Antibody side-chain swaps against ferredoxin-1

The target is ferredoxin-1 from Aneurinibacillus: MDTYNMYVRGQEKEIKASAKRTLLDAAAAARLPLLVGCKGGGCGVCKVRIIDGMIEHGFYSKSVLTDEERSAGYVLACQARPLSDVTIDL

The starting antibody Fv, numbered sequentially along each chain, is: VH: EVQLVQSGAEVKKPGESLKISCRGSGYTFTDYLIGWVRQMPGKGLEWMGIINPKNSNIRYSPSFQGQVTISADKSINTAYLQWSSLKASDTAMYYCARGPIEGGVVDFQFDYWGQGTLVTVSS VL: DIQMTQSPSSLSASVGDRVTITCRASQSIDDNLNWYQQKPGKTPKLLIYAASDLQSGVPSRFSGSGSGTDFTLTISSLQPEDFATYYCQQRDPGLLASFGQGTKVEIK

In silico complex, binder last:
Amino acid sequence: MDTYNMYVRGQEKEIKASAKRTLLDAAAAARLPLLVGCKGGGCGVCKVRIIDGMIEHGFYSKSVLTDEERSAGYVLACQARPLSDVTIDL
Amino acid sequence: EVQLVQSGAEVKKPGESLKISCRGSGYTFTDYLIGWVRQMPGKGLEWMGIINPKNSNIRYSPSFQGQVTISADKSINTAYLQWSSLKASDTAMYYCARGPIEGGVVDFQFDYWGQGTLVTVSS
Amino acid sequence: DIQMTQSPSSLSASVGDRVTITCRASQSIDDNLNWYQQKPGKTPKLLIYAASDLQSGVPSRFSGSGSGTDFTLTISSLQPEDFATYYCQQRDPGLLASFGQGTKVEIK
């Protein structure tokens, strides 16, 4: 199975990630505190911006993650799984 | 007029190397993924892998990991599929196709396809 | 790994018939399923994405339905140009894209 690194802009630490887990789960395993809400894609508290990399995104509410936000690179970390190394901005 | 134009048919012997190409035109090449799909004679479609030409991030299907190399040269709007040592079982039609990516998110929704490159590997 | 199983593997039908093709996923993929058409000797063409959304330029006689594990492609009135093989493709998050084995539609 592919393993990847997740990087947070402005931090030097590599966070282990994989396509089997969400970005939120990878952050939690590395003790990086992201905001946690409903985890179902309905509340928007886990919103992060993808700077680089490929992501598969699960279900989300269109009222929580608008078309404009998606175009700007925002995803819900609780619904996003990496397909490559990724860099996020908090 | 989005187009993906693939390199021509290849006839090879087992053990030979091969690199086939897929050139995109009519759109901003680095705004879309390129995926490779194999179709063995009389068989269905098999996803092999995708590449983001902007940064050369690659994801392989597990069945093809280590079996082929996917690459791209964004300066000439071209993606490649290559083998270091062909086997007779590599005989197939190979398609490239583009897929959307927005803000890093991939859909695997292949809206435009190349014409295919037939690769025949026989002793 | 998610297995995609199409049925039937082939069928024959007359012009004007209603044709139904099914695709079953081995686990839930919500609505993350696309349908493609491949005519003999031609490249595949995207018909339907997100289980039920028609791609631009696709005739309205094509429709898709389903969610979870069971999905259906329907051709409401089969036309001579619909002779092709049809493939479903899953797009589940975190999993690999994979195609069903195909359904060959013959017109008789």

All structures and effects on binding described here are computed predictions, not laboratory measurements.

Q: In the starting design, our first reference, heavy-chain R59 forms a salt bridge with target D2, heavy-chain V105 rests on target I55, H57 and R70, and the light-chain L95 backbone hydrogen-bonds to target E56. What does heavy-chain R59H/V105L with light-chain L95P do?

A: Predicted binding is about the same, so the reference stays. Histidine hydrogen-bonds to target Y4 and the L83 backbone, leucine keeps only target H57, and proline makes no lasting contact. Gains and losses may cancel.

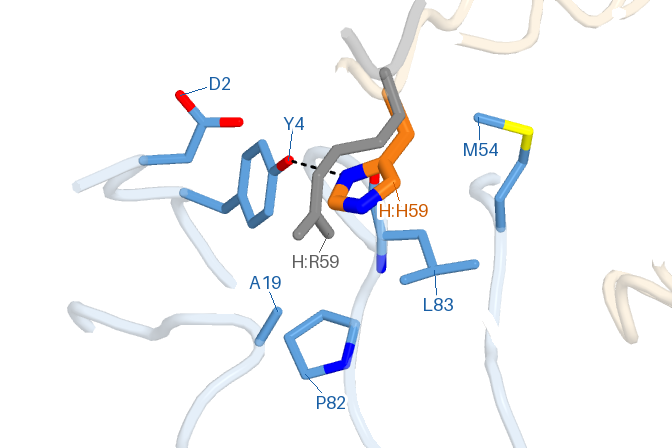
Heavy-chain R59H, with the old side chain gray, the new one orange, and target residues including D2, Y4 and L83 blue. Dashes in these pictures mark polar contacts in a single prediction; the text counts only contacts that most of the models share.

Q: Heavy-chain N57 lies against target M54 and S84. How does heavy-chain N57V fare?

A: The swap is predicted to impair binding. The mutant cannot be placed reliably on the target, so contacts offer no explanation.

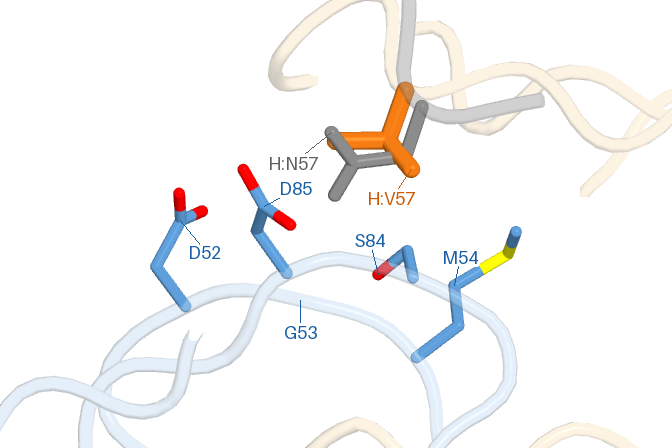
Heavy-chain N57V near target M54 and S84.

Q: Heavy-chain G103 grazes target I50, R70 and G73. Light-chain P93 contacts target H57 and G58, and the light-chain G94 and L95 backbones hydrogen-bond to target E56. What follows from heavy-chain G103S with light-chain P93E/G94S/L95H?

A: Together they are predicted to impair binding, and the pose is uncertain. Replacing glycines and a proline could reshape both CDR3 loops, but no single swap can be blamed.

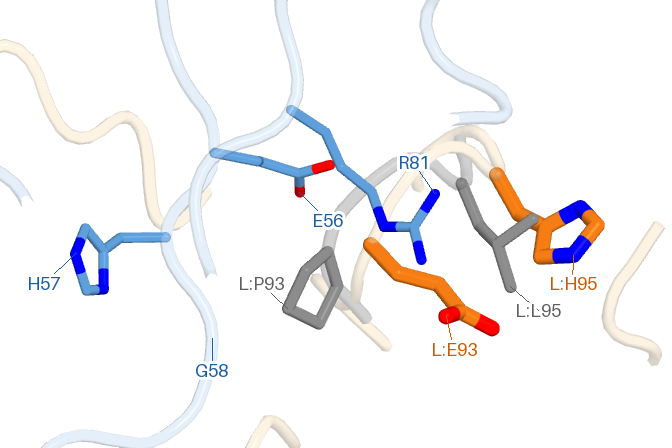
Light-chain P93E/L95H overlaid on the reference pose, near target E56, H57 and G58.

Q: Light-chain D92 skims target E56, while heavy-chain V105 and light-chain P93 both meet target H57. What about heavy-chain V105A with light-chain D92Y/P93T?

A: Impaired binding is predicted. Less packing around target H57 is one possibility, though there is no dependable structure to check.

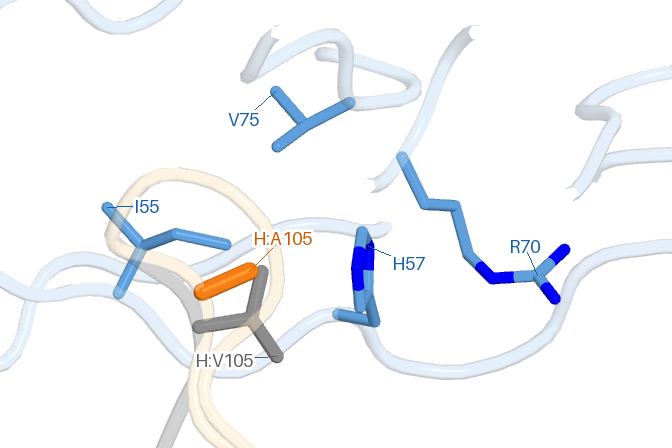
Heavy-chain V105A near target I55, H57 and R70.

Q: Heavy-chain V106 contacts target M54 and L83 and pairs backbones with target I55. Light-chain R91 brushes target E56 and H57. What happens with heavy-chain G103R/V106I and light-chain R91I/G94A?

A: This set is predicted to impair binding and yields no trustworthy pose. Losing the glycines might strain the loops, but the cause is unresolved.

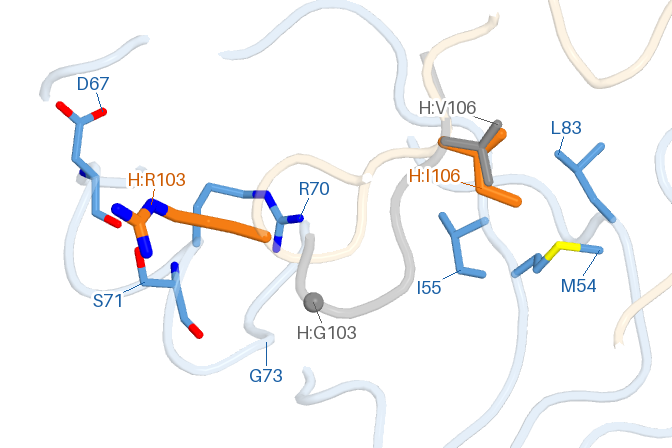
Heavy-chain G103R/V106I overlaid on the reference pose, near target M54, I55, R70 and L83.

Q: Heavy-chain G104, in CDR-H3, makes a backbone-to-backbone hydrogen bond with target I55. What does heavy-chain G104V do?

A: It is predicted to improve binding greatly, and this mutant becomes the reference. Valine keeps the bond and settles against target I50 and I55. Its branched, nonpolar side chain suits an extended backbone and probably covers hydrophobic strand surface that glycine leaves bare. Nearby, heavy-chain N57 gains a hydrogen bond to the target G53 backbone, while heavy-chain N55 loses its bond to target D52.

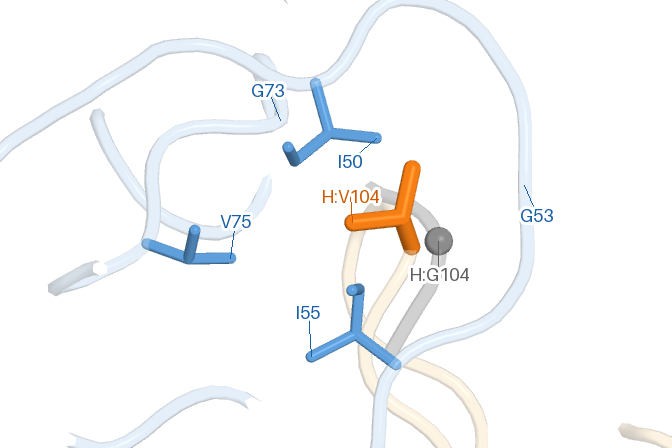
Heavy-chain G104V near target I50, I55 and V75.

Q: Heavy-chain N55, in CDR-H2, now only grazes target D52 and G53. How does heavy-chain N55Y compare?

A: Predicted binding hardly changes, and the swap is not kept. Tyrosine contacts target I51 and D52 and hydrogen-bonds to the I51 backbone, so added contacts evidently need not bring a net benefit.

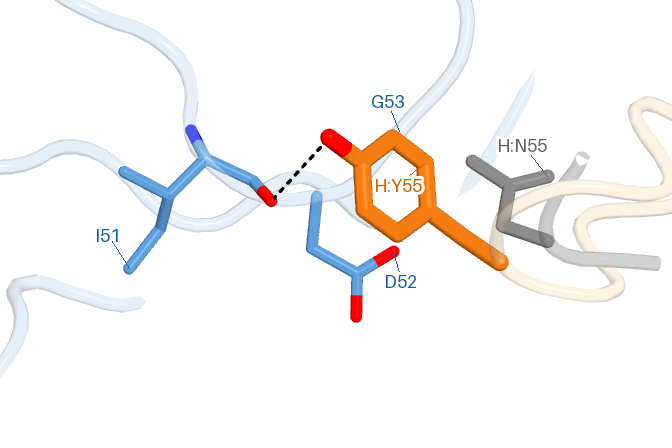
Heavy-chain N55Y near target I51, D52 and G53.

Q: Heavy-chain G103 lightly touches target R70 and S71. What is the effect of heavy-chain G103A?

A: The added methyl group is predicted to impair binding severely. Alanine rests on target S71, which does not explain the loss. The loop may need a backbone shape that favors glycine, consistent with the earlier mutants carrying serine or arginine here.

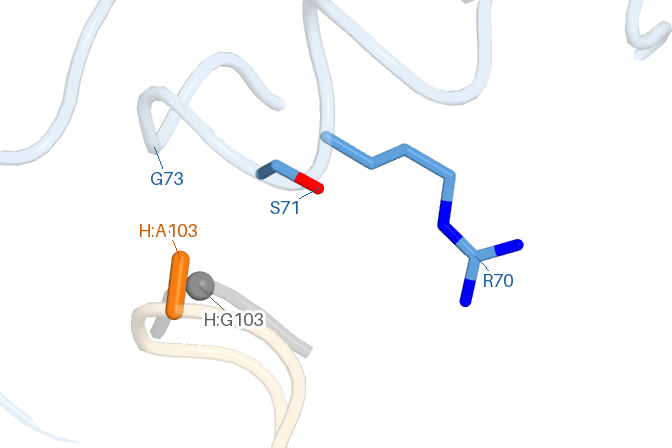
Heavy-chain G103A near target R70, S71 and G73.

Q: Heavy-chain N52 meets target M54, heavy-chain V104 covers target I50 and I55, and heavy-chain F108 contacts target L83 and E56, which light-chain D92 also skims. What about heavy-chain N52S/V104I/F108Y with light-chain D92N?

A: The combination is predicted to impair binding. Serine, isoleucine and asparagine keep the old contacts, while tyrosine hydrogen-bonds to target E56 but leaves L83. Heavy-chain N57 and R59 lose hydrogen bonds to target G53 and Y4, respectively, which may contribute.

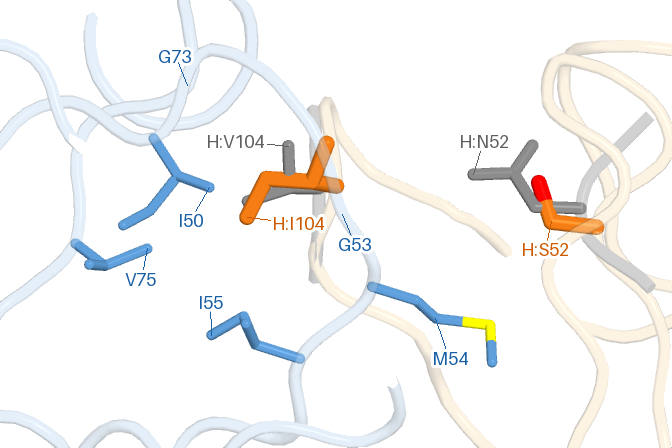
Heavy-chain N52S/V104I near target I50, M54 and I55.

Q: Heavy-chain E102 forms a salt bridge with target R70 but lies near the like-charged target D67. Heavy-chain V105 contacts target I55, H57 and R70, while light-chain D30 and L95 have no stable partners. What does heavy-chain E102I/V105T with light-chain D30Y/L95F do?

A: These swaps are predicted to improve binding, and all enter the reference. In a shifted pose, light-chain Y30 lies against target loop residues G40 to G42 and F59 to S61, hydrogen-bonding to the G40 and G42 backbones. Light-chain F95 meets target F59, and heavy-chain I102 and T105 contact target R70 and H57, respectively. Glycine-rich loops leave their backbone accessible, which plausibly suits tyrosine's flat ring and hydroxyl. Removing the charge near target D67 may also help, although this mutant cannot separate the effects.

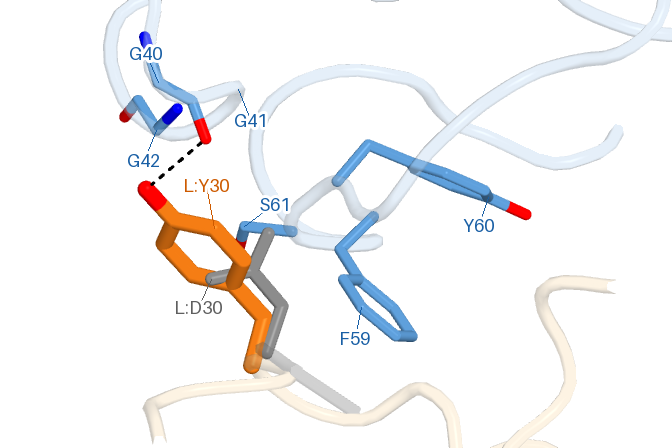
Light-chain D30Y, with the old binder overlaid on the new pose, near target G40 to G42 and F59 to S61.

Q: Light-chain N32, in CDR-L1, contacts target F59 and Y60 and hydrogen-bonds to the Y60 backbone. How does light-chain N32V fare?

A: The prediction is impaired binding. Valine finds no steady partner, and the pose moves. Its side chain cannot hydrogen-bond, which likely removes an anchor on this loop.

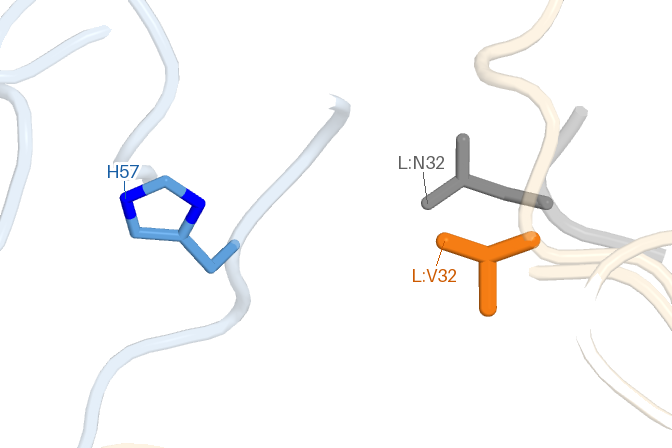
Light-chain N32V, with the old binder overlaid on the new pose, near target H57.

Q: Heavy-chain D107 and light-chain D53 form salt bridges with target R70 and K62, respectively. Heavy-chain G103 grazes target R70 and S71, and light-chain Y30 spans two target loops. What follows from heavy-chain G103R/D107L with light-chain Y30Q/D53E?

A: They are predicted to impair binding. The pose shifts, both salt bridges disappear, and glutamine holds none of tyrosine's contacts. Arginine reaches target S71 and G73 but approaches the positive target R49. Any of these changes could contribute.

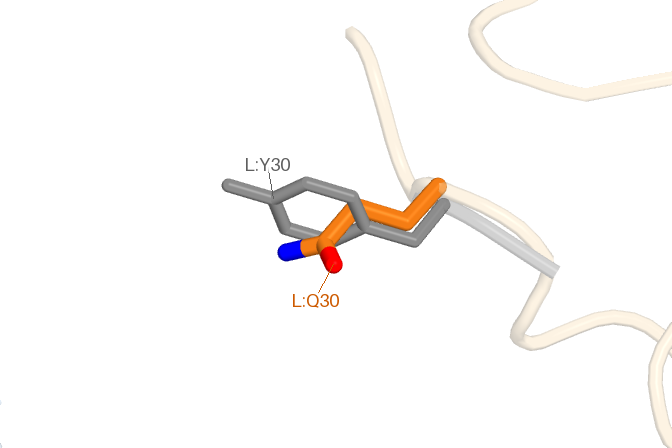
Light-chain Y30Q, with the old binder overlaid on the new pose.

Q: Heavy-chain N52 now just brushes target M54, heavy-chain N55 has no stable contact, and heavy-chain D107 pairs with target R70. What happens with heavy-chain N52Q/N55Y/D107E?

A: The set is predicted to improve binding, making this mutant the reference. Glutamine and tyrosine both lie against target M54, tyrosine also reaches target S84, and glutamate preserves the salt bridge. Heavy-chain N57 gains a hydrogen bond to target Y4. Longer side chains may enclose the methionine better. Since heavy-chain N55Y alone is neutral in the earlier pose, any benefit from it would depend on context.

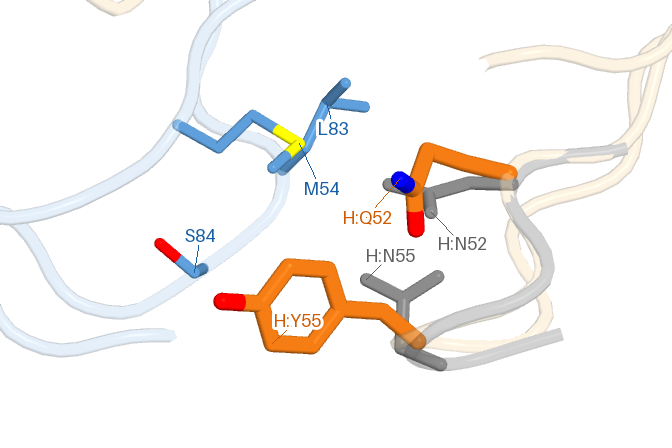
Heavy-chain N52Q/N55Y, with the old binder overlaid on the new pose, near target M54, L83 and S84.

Q: Light-chain N32 still touches target F59 and hydrogen-bonds to the target Y60 backbone. What does light-chain N32F do?

A: It is predicted to impair binding sharply. Phenylalanine contacts target G58 instead, and the pose changes. With both a small and a large nonpolar replacement disfavored, asparagine's hydrogen bond probably matters.

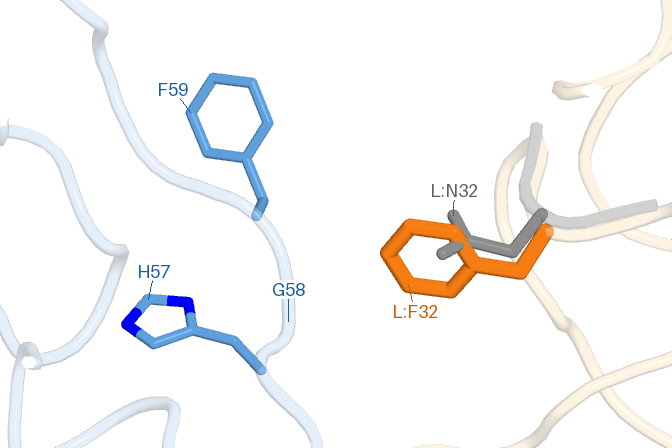
Light-chain N32F, with the old binder overlaid on the new pose, near target H57, G58 and F59.

Q: Heavy-chain N57 now hydrogen-bonds to target Y4 and rests on target L83. How does heavy-chain N57V fare in this setting?

A: Predicted binding is essentially unchanged, and the reference stays. Valine loses the hydrogen bond but keeps the contact with target L83, which may suffice here. The same swap is unfavorable in the starting design, where this position has different neighbors.

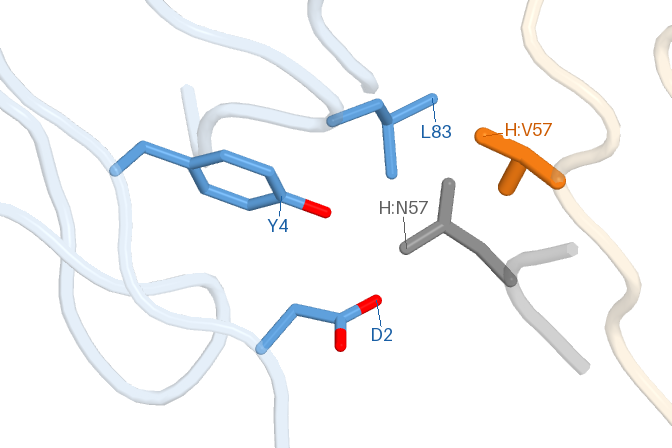
Heavy-chain N57V near target D2, Y4 and L83.

Q: Light-chain Y30 contacts target G40 to G42 and F59 to S61. What is the effect of light-chain Y30G?

A: Removing the side chain is predicted to impair binding greatly. Glycine makes no lasting contact, the pose shifts, and heavy-chain Y55 leaves target M54 and S84. This single swap suggests that the tyrosine helps orient the whole antibody.

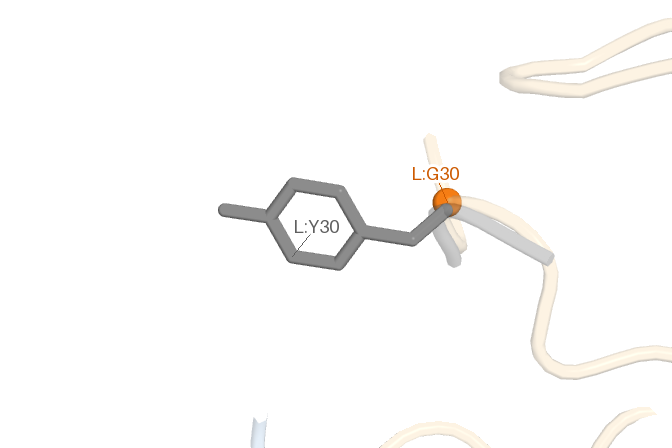
Light-chain Y30G, with the old binder overlaid on the new pose.

The best design carries heavy-chain N52Q/N55Y/E102I/G104V/V105T/D107E and light-chain D30Y/L95F, which together are predicted to improve binding greatly over the start. Its sequence is: VH: EVQLVQSGAEVKKPGESLKISCRGSGYTFTDYLIGWVRQMPGKGLEWMGIIQPKYSNIRYSPSFQGQVTISADKSINTAYLQWSSLKASDTAMYYCARGPIIGVTVEFQFDYWGQGTLVTVSS VL: DIQMTQSPSSLSASVGDRVTITCRASQSIYDNLNWYQQKPGKTPKLLIYAASDLQSGVPSRFSGSGSGTDFTLTISSLQPEDFATYYCQQRDPGFLASFGQGTKVEIK

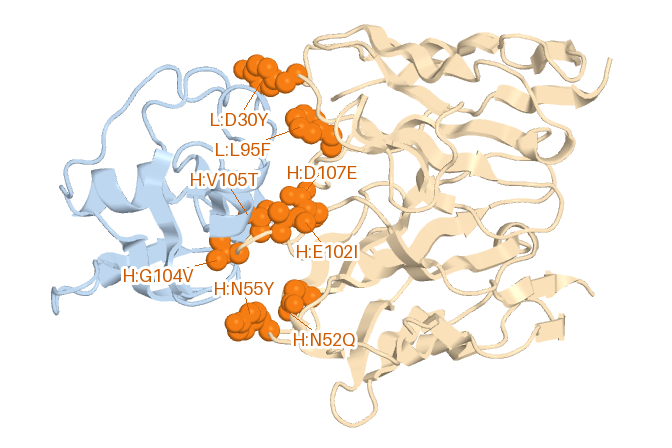
The final complex, with the target pale blue, the binder pale orange, and side chains that differ from the start as orange spheres.

The predictions favor a binder that holds both the target strand around I55 and the target loops around G41 and F59. On the strand, they favor a branched hydrophobic residue at heavy-chain 104, with valine best supported, covering target I50 and I55 while heavy-chain V104 and V106 pair backbones with target I55. On the loops, they favor side chains that both pack and hydrogen-bond to backbone: tyrosine at light-chain 30 and asparagine at light-chain 32.

Other preferences rest on combined swaps and are less certain. They include heavy-chain Q52 and Y55 around target M54, uncharged heavy-chain I102 against target R70, aromatic light-chain F95 against target F59, and acidic residues at heavy-chain 107 and light-chain 53 facing target R70 and K62.

The predictions argue against adding a side chain at heavy-chain G103, making light-chain N32 nonpolar, or removing the ring of light-chain Y30. They also favor retesting swaps after the pose changes, because the same position can then face different target residues.